The target is the transcriptional regulator MraZ from Candidatus Sneabacter namystus, possibly just one domain of the protein, and the binder is a nanobody of 124 residues. All structures and outcomes here come from structure prediction, and none has been tested in the laboratory.

Target sequence: MLQNLFLSTYTNSIDKKGRISVPANFRNMINKESQHLIACPSIKNSCVEVYDDVRLETISNAVKALPPYSAERDAFETVIMGEATMLSIDGEGRVILPKHFLQYAKINTKATFIGKGTTFEIWNPDELNAYMSKAKQIAKKNLSILKNT

Starting nanobody: QVKLEESGGGLVQAGGSLRLSCAASERTVSRYAMAWFRQAPGAEREFVAVITHSGAFKYYADSVKGRFTISRDNAKVTVYLQMNNLKREDTAVYFCAVLTEFTFGNILRGAAYWGQGTQVTVSS

In silico complex, binder last:
């Protein structure tokens, strides 16, 4: 379900270097005492997930709870350790997204930030709209299930 | 003009322990991830351990996992490396560094400011 999308979305322009302003509300959801944000391509969607080091530790612990040598554990460790990038926030609250993140998320000149509690995501606006349309259809199909319980 | 000063190196027998310290001159260093690297004679500098600004996440090279522990005290703007069960292969100059942008697959490229290093020598 698309929690907080309609209450906590922001769309900003990206320059040719991949520089984009991170909304202040989203920076405040991430630890203020850090010069870094952690960004990683999403496993679930064509977007970029952004979180702090506490969240990274939580993810790492969850992965370590998976069976040793399992394909699932190896896949998560490969994605997190191979793709996770520590980005610096400049004095104006901006970050530079790596080109391969922009390519992965299909981000061109604009990107939409969507809050997810203690994390947020960065999307191509059109891709987010398509995702939202699918999520609304799924919610409509499940409304009758909720009414019957 | 960040200055990093490593200390705690020396000569130690195999199986022994040492604790390295890296004190930073600037309070702002507490906002950054910090790492230890090492360089044996004739070798390239290699990653040892990294700690995020808050200390909540730590990551180690495979060669030192379970033997080395990185920690930090942001009140003292100091990063530590506890080295246990030292082996001859651990002989190197150890450097601390402040990191800017990096991936966990190439932490060395993120190193922006370096200390002068401290020698660790493990005798058999």
């Amino acid at each position: 379900m698309l929690q907080n999308l309609f209450l906590s979305t922001y769309t900003n322009s990206i320059d040719k270097k991949g520089r984009i302003s991170v909304p202040a509300n989203f920076r405040n959801m991430i630890n203020k005492e850090s010069q870094h944000l952690i960004a990683c391509p999403s496993i679930k969607n064509s977007c970029v997930e952004v979180y702090d080091d506490v969240r990274l530790e939580t993810i790492s612990n969850a992965v370590k709870a998976l069976p040793p040598y399992s394909a699932e554990r190896d896949a998560f460790e490969t994605v997190i350790m191979g793709e996770a990038t520590m980005l610096s926030i400049d004095g104006e609250g901006r970050v530079i997204l790596p080109k391969h993140f922009l390519q992965y998320a299909k981000i061109n000149t604009k990107a939409t930030f969507i809050g997810k509690g203690t994390t947020f995501e960065i999307w191509n606006p059109d891709e987010l709209n398509a995702y939202m349309s699918k999520a609304k259809q799924i919610a409509k199909k499940n409304l009758s299930i909720l009414k019957n319980t | 003009q960040v200055k990093l000063e490593e200390s705690g190196g020396g000569l130690v027998q195999a199986g022994g322990s040492l604790r390295l310290s890296c004190a930073a001159s600037e309070r702002t260093v507490s906002r950054y991830a910090m790492a230890w690297f090492r360089q044996a004679p004739g070798a390239e500098r290699e990653f040892v351990a990294v700690i995020t600004h808050s200390g909540a996440f730590k990551y180690y090279a495979d060669s030192v996992k379970g033997r080395f522990t990185i920690s930090r005290d942001n009140a003292k703007v100091t990063v530590y490396l506890q080295m246990n069960n030292l082996k001859r292969e651990d002989t190197a100059v150890y450097f601390c560094a402040v990191l800017t942008e990096f991936t966990f697959g190439n932490i060395l490229r993120g190193a922006a400011y370096w200390g002068q290093g401290t020698q660790v020598t493990v005798s058999s």

Residues are numbered sequentially along each chain, without an antibody numbering scheme. The site on MraZ combines strand residues H36, I38 and T85 to S88 with helical residues that include E33, S34, D53, V54, L56, E57 and M81 to E83. Loop residues N31, Q35 and A84 also belong to it.

At the start, the nanobody's CDR1 lies against the target's E33, Q35 and H36. CDR2 reaches the target's N31 and S34, the helix carrying D53 to E57, and M81. CDR3 runs along the target's M86 to S88 and also meets its H36, L56 and M81. Each variant makes one swap in the reference, meaning the best design so far, and is compared with it.

What happens when the nanobody's CDR3 takes the swap E101K? The variant ranks far lower, and the starting design remains the reference. E101 rests against the target's L87 and S88 and hydrogen bonds to the backbone of S88. With lysine, no reliable binding pose is predicted. A carboxylate can accept a hydrogen bond from a backbone amide and a lysine side chain cannot, which may account for part of the loss.

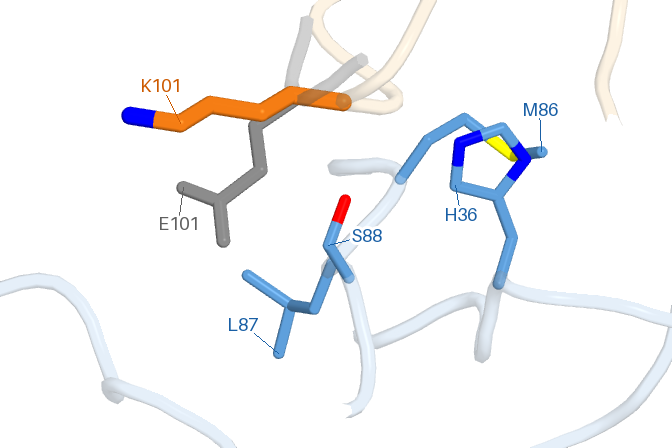
E101K laid onto the earlier design's pose, with the old side chain in gray, the new one in orange and the target's H36, M86, L87 and S88 in blue. In every panel, a dashed line is a polar contact in that particular model; the text goes by what most predictions agree on, which may be fewer bonds.

How does T100N, one position earlier in CDR3, fare? The modelled interface improves, and this variant becomes the reference. T100 hydrogen bonds through its backbone to the target's H36. Asparagine keeps that bond and adds one to the target's S88, probably because its amide reaches farther than the threonine hydroxyl. In CDR1, R31 also gains a hydrogen bond to the target's Q35. The variants that follow carry N100.

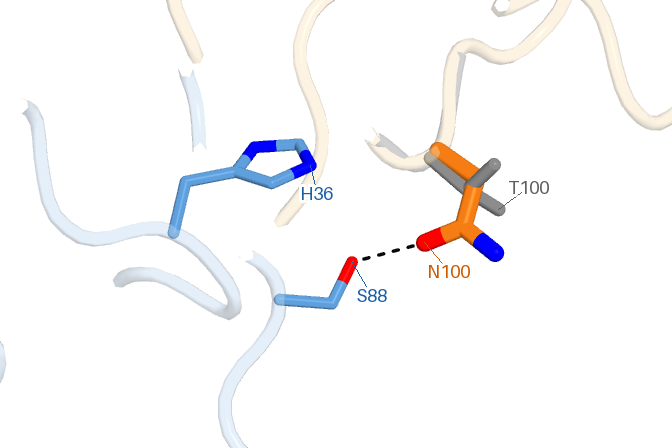
T100N beside the target's H36 and S88.

What does F102G do in the middle of CDR3? It ranks much lower than the reference. F102 lies against the target's M86, and their backbones share a hydrogen bond, as paired strands do. The glycine variant cannot be placed on the target with confidence. Glycine could still make the backbone bond, but it has no ring to cover the methionine, and its flexibility may leave the loop less ready to pair.

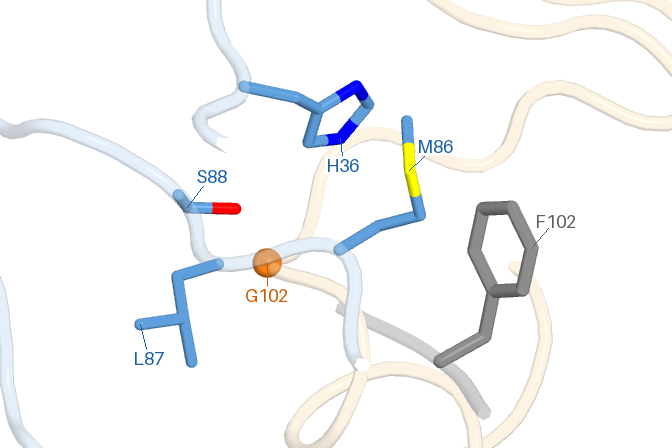
F102G laid onto the earlier design's pose, near the target's H36, M86, L87 and S88.

Does the shorter acid in E101D change the ranking? Yes, the variant ranks lower and is set aside. In the reference, E101 touches both L87 and S88 of the target. Aspartate packs only against L87, though it hydrogen bonds to S88, including its backbone. Farther along CDR3, T103 and F104 gain contacts with the target's E83 to T85, while R31 in CDR1 loses those with the target's K32 and S34. The lost packing may outweigh the new bonds, but such mixed changes give no clear explanation.

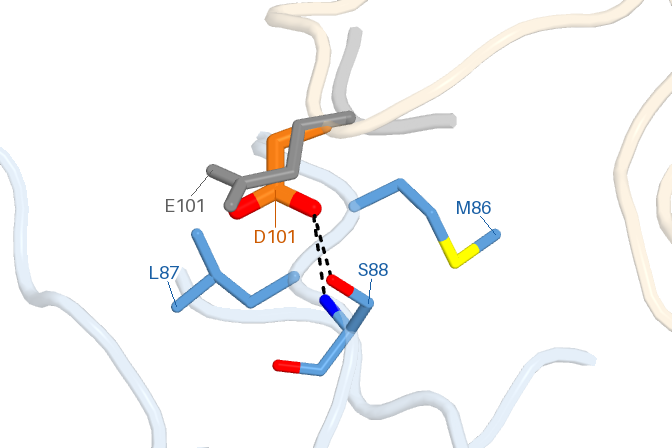
E101D with the target's M86, L87 and S88.

Turning to CDR2, what follows from F57P? The modelled interface deteriorates sharply. The nanobody's F57 leans on the target's helix at L56 and E57, and with proline the prediction finds no dependable pose. Proline takes away the broad aromatic face and restricts the backbone, so either lost packing or a reshaped loop could be responsible.

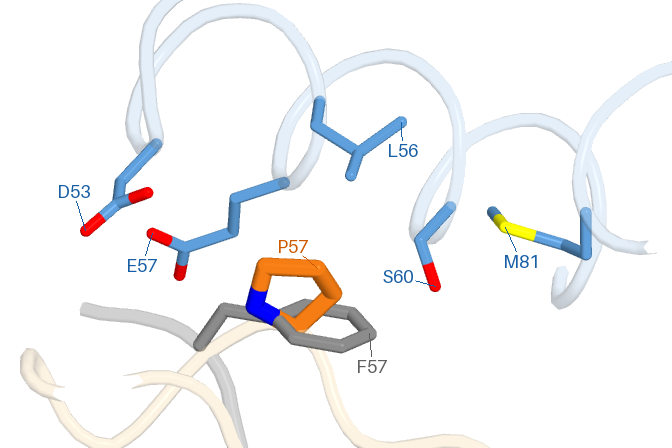
F57P near the target's D53, L56, E57, S60 and M81.

And what of proline next door, in A56P? This variant also ranks far lower. The nanobody's A56 sits against the target's D53 and V54. Proline keeps both contacts and reaches the target's E57 too, while F104 gains a backbone bond to the target's A84. However, R31 loses its hydrogen bonds to the target's K32, S34 and Q35. The rigid ring may shift how the nanobody sits, since the local contacts alone do not explain so large a drop.

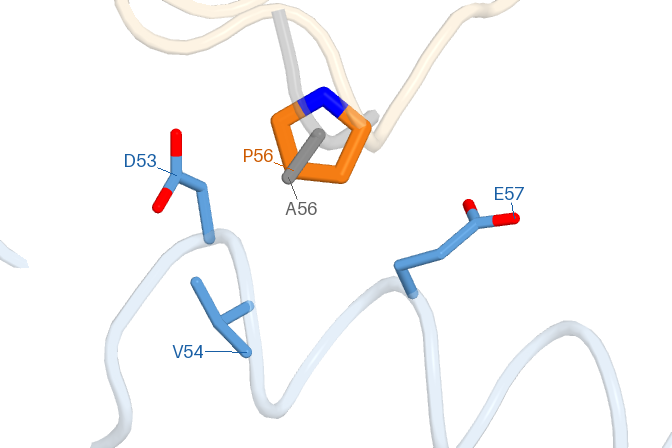
A56P against the target's D53, V54 and E57.

What is the effect of N100G in CDR3? The variant falls far below the reference, which keeps its asparagine. N100 bonds to the target's H36 through its backbone and also bonds to the target's S88, whereas glycine yields no trustworthy pose. Threonine supports a pose without the S88 bond, so losing that bond is unlikely to be the whole reason. Having a side chain here probably also helps hold the loop in shape.

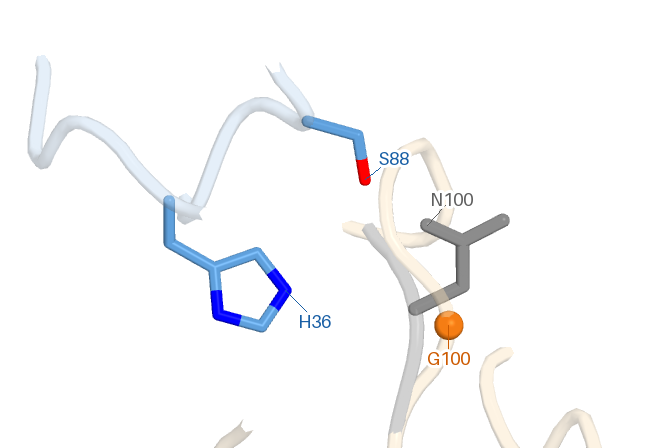
N100G laid onto the earlier design's pose, beside the target's H36 and S88.

Where does E101P rank? Much lower than the reference. The glutamate's packing against the target's L87 and S88 gives way to a complex that cannot be modelled with confidence. Proline has neither the reach nor the polar tip of glutamate, and it may distort the backbone just before the nanobody's F102 pairs with the target's M86.

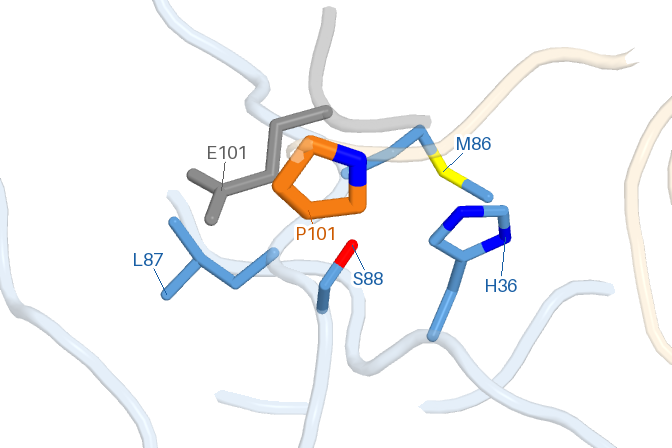
E101P laid onto the earlier design's pose, near the target's H36, M86, L87 and S88.

In CDR1, how does the nanobody respond to A33K? The modelled interface deteriorates greatly, and no convincing pose remains. The nanobody's A33 only grazes the target's H36, so there is little direct contact to lose. One possible reading is that a long, charged side chain does not fit the space an alanine occupies beside that histidine.

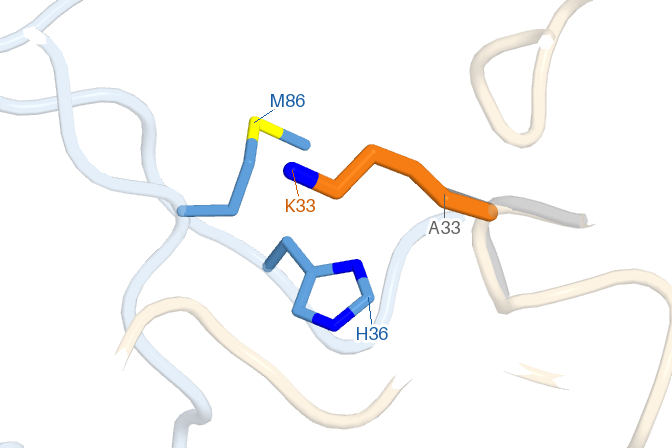
A33K laid onto the earlier design's pose, with the target's H36 and M86.

What comes of L99R, near the base of CDR3? The variant ranks far lower. L99 has only marginal contact with the target's H36, yet arginine leaves the nanobody without a reliable pose. Contacts with the target do not explain this. The leucine may instead support the nanobody's own loop, a role that a bulky charged residue would fill poorly.

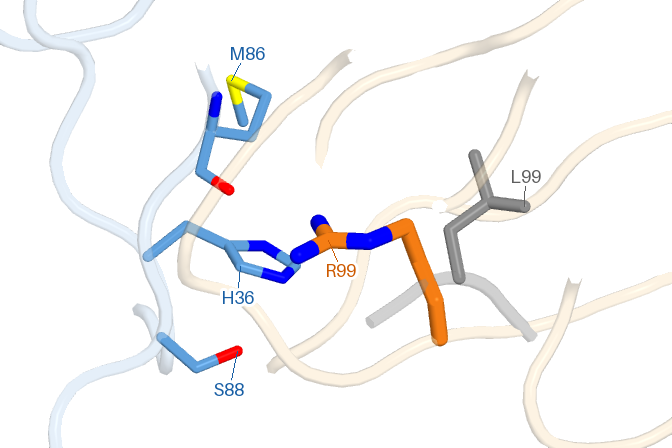
L99R laid onto the earlier design's pose, with the target's H36, M86 and S88.

How does F57M compare with the reference in CDR2? It ranks much lower, with no dependable placement on the target. Methionine is hydrophobic and leaves the backbone free, but it does not reproduce the fit of F57 against the target's L56 and E57. Together with the proline variant, this suggests that the size and flat shape of the ring matter, beyond its being nonpolar.

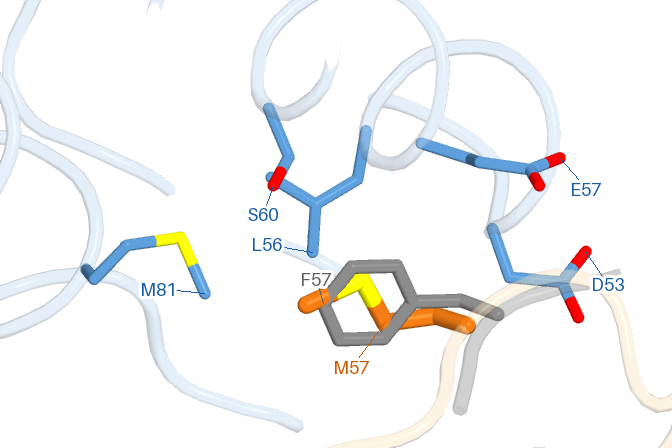
F57M near the target's D53, L56, E57, S60 and M81.

What does E101R do to CDR3's contact with the strand? The modelled interface deteriorates, though a pose survives. Glutamate packs against the target's L87 and S88, and arginine against L87 alone. The nanobody's Y32 and N100 lose contacts with the target's H36, while its A33 gains a backbone bond to that histidine. A positive charge is therefore not enough to abolish the pose, although the lysine variant of the starting design has none. Aspartate and arginine both give up packing on S88 and both rank lower, suggesting that glutamate's fit matters as well as its charge.

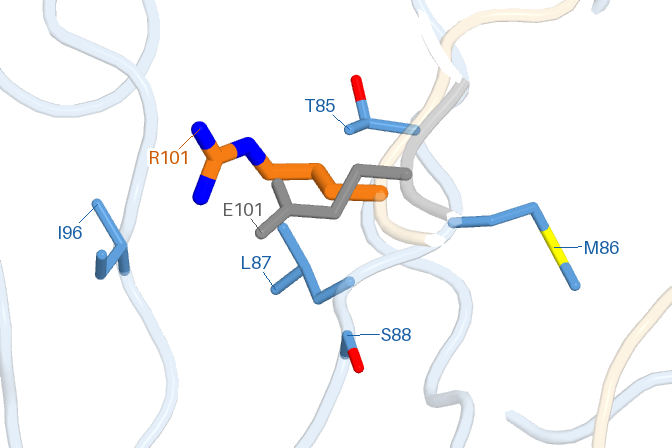
E101R with the target's T85, M86, L87, S88 and I96.

What happens with F104L, farther along CDR3? The variant drops far down the ranking. In the reference, F104 spans the target's L56 and M81. Leucine keeps M81 but no longer reaches L56, and R31 in CDR1 loses its hydrogen bond to the target's Q35. The smaller side chain probably leaves this hydrophobic patch underfilled, even though its chemistry is similar.

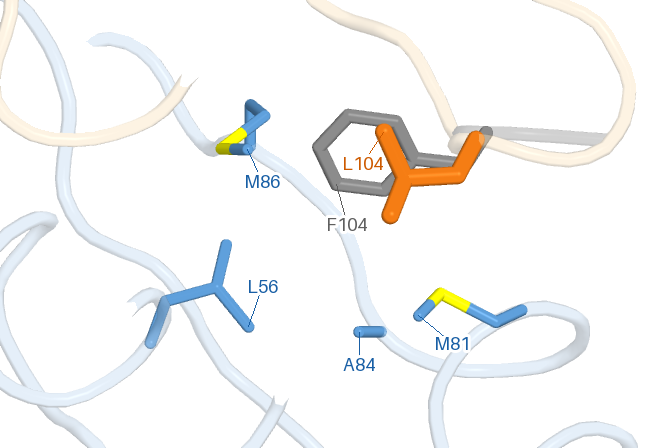
F104L among the target's L56, M81, A84 and M86.

How does an acid fare in the CDR3 swap L99E? It ranks far lower, and the prediction again settles on no reliable pose. The leucine merely brushes the target's H36, so lost contact is an unlikely cause. Since both charges fare badly here, a need for a nonpolar residue within the nanobody is more plausible than repulsion by the target.

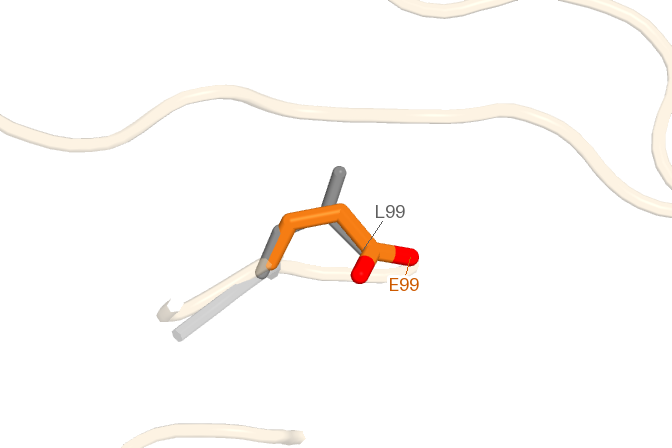
L99E laid onto the earlier design's pose, with no target residue close enough to be drawn.

What does adding a side chain in CDR2 with G55Q bring? The variant ranks higher and becomes the reference, now carrying both Q55 and N100. Glycine and glutamine alike make only faint contact with the target's D53, so the local contacts do not explain the gain. Elsewhere, N100 adds a hydrogen bond to the target's H36, and E101 gains one to its S88. R31 trades bonds to the backbone of the target's K32, S34 and Q35 for one to the backbone of its E33. The effect may be indirect, through a change in the shape or flexibility of CDR2.

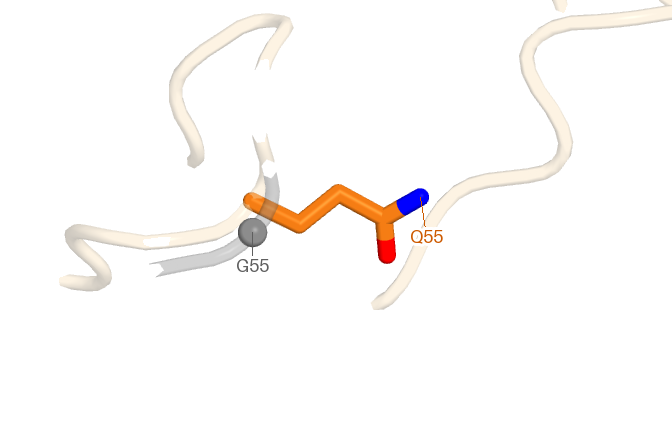
G55Q, with no target residue near enough to be drawn.

What is the outcome of F57Y in CDR2? The modelled interface deteriorates sharply, so the reference keeps phenylalanine. F57 now rests on the target's L56, E57 and M81, while the tyrosine variant has no credible pose. Tyrosine differs only by a hydroxyl, which may crowd the patch or be buried without a partner. With proline and methionine also ranking far lower, this position appears to need both the ring's shape and its nonpolar edge.

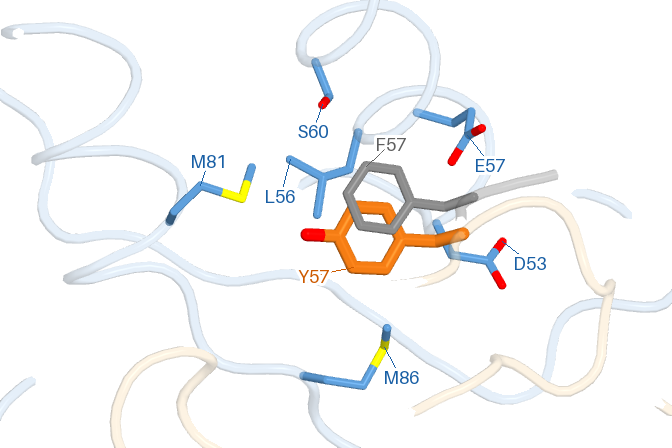
F57Y near the target's D53, L56, E57, S60, M81 and M86.

The best design overall carries T100N and G55Q. It ranks higher than the starting nanobody, and its interface is predicted with confidence.

Final nanobody: QVKLEESGGGLVQAGGSLRLSCAASERTVSRYAMAWFRQAPGAEREFVAVITHSQAFKYYADSVKGRFTISRDNAKVTVYLQMNNLKREDTAVYFCAVLNEFTFGNILRGAAYWGQGTQVTVSS

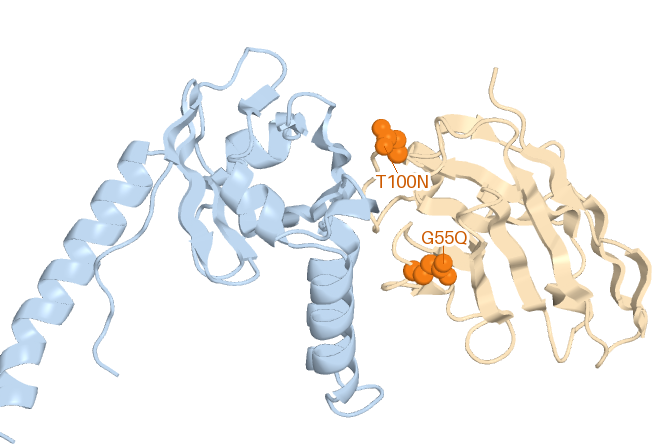
The whole final complex, with the target in pale blue, the nanobody in pale orange and the side chains that differ from the start as orange spheres.

Against MraZ, the predictions favor a nonpolar core built from the nanobody's F57, F102 and F104. F57 covers the target's L56, E57 and M81, F102 lies on its M86, and F104 fits among its I38, L56, A84 and M86. Phenylalanine ranks above every alternative tried at these positions. The backbones of the nanobody's F102, F104 and G105 also hydrogen bond to those of the target's M86, A84 and M81, respectively.

Beside that core, the predictions favor polar side chains of the right reach: asparagine at nanobody position 100 for the target's H36 and S88, and glutamate at 101 for its L87 and S88. The nanobody's T52 and S54 bond to the target's D53, and its R31 meets the target's E33 and Q35, though no swap tests these residues. Glutamine is preferred to glycine at nanobody position 55, despite making little contact.

The changes to avoid in the nanobody, on these predictions, are glycine at 100 or 102, proline at 56, 57 or 101, methionine or tyrosine at 57, leucine at 104, and a shorter or positively charged residue at 101. Alanine at 33 and leucine at 99 are also favored over the charged residues tried there, even though both hardly meet the target.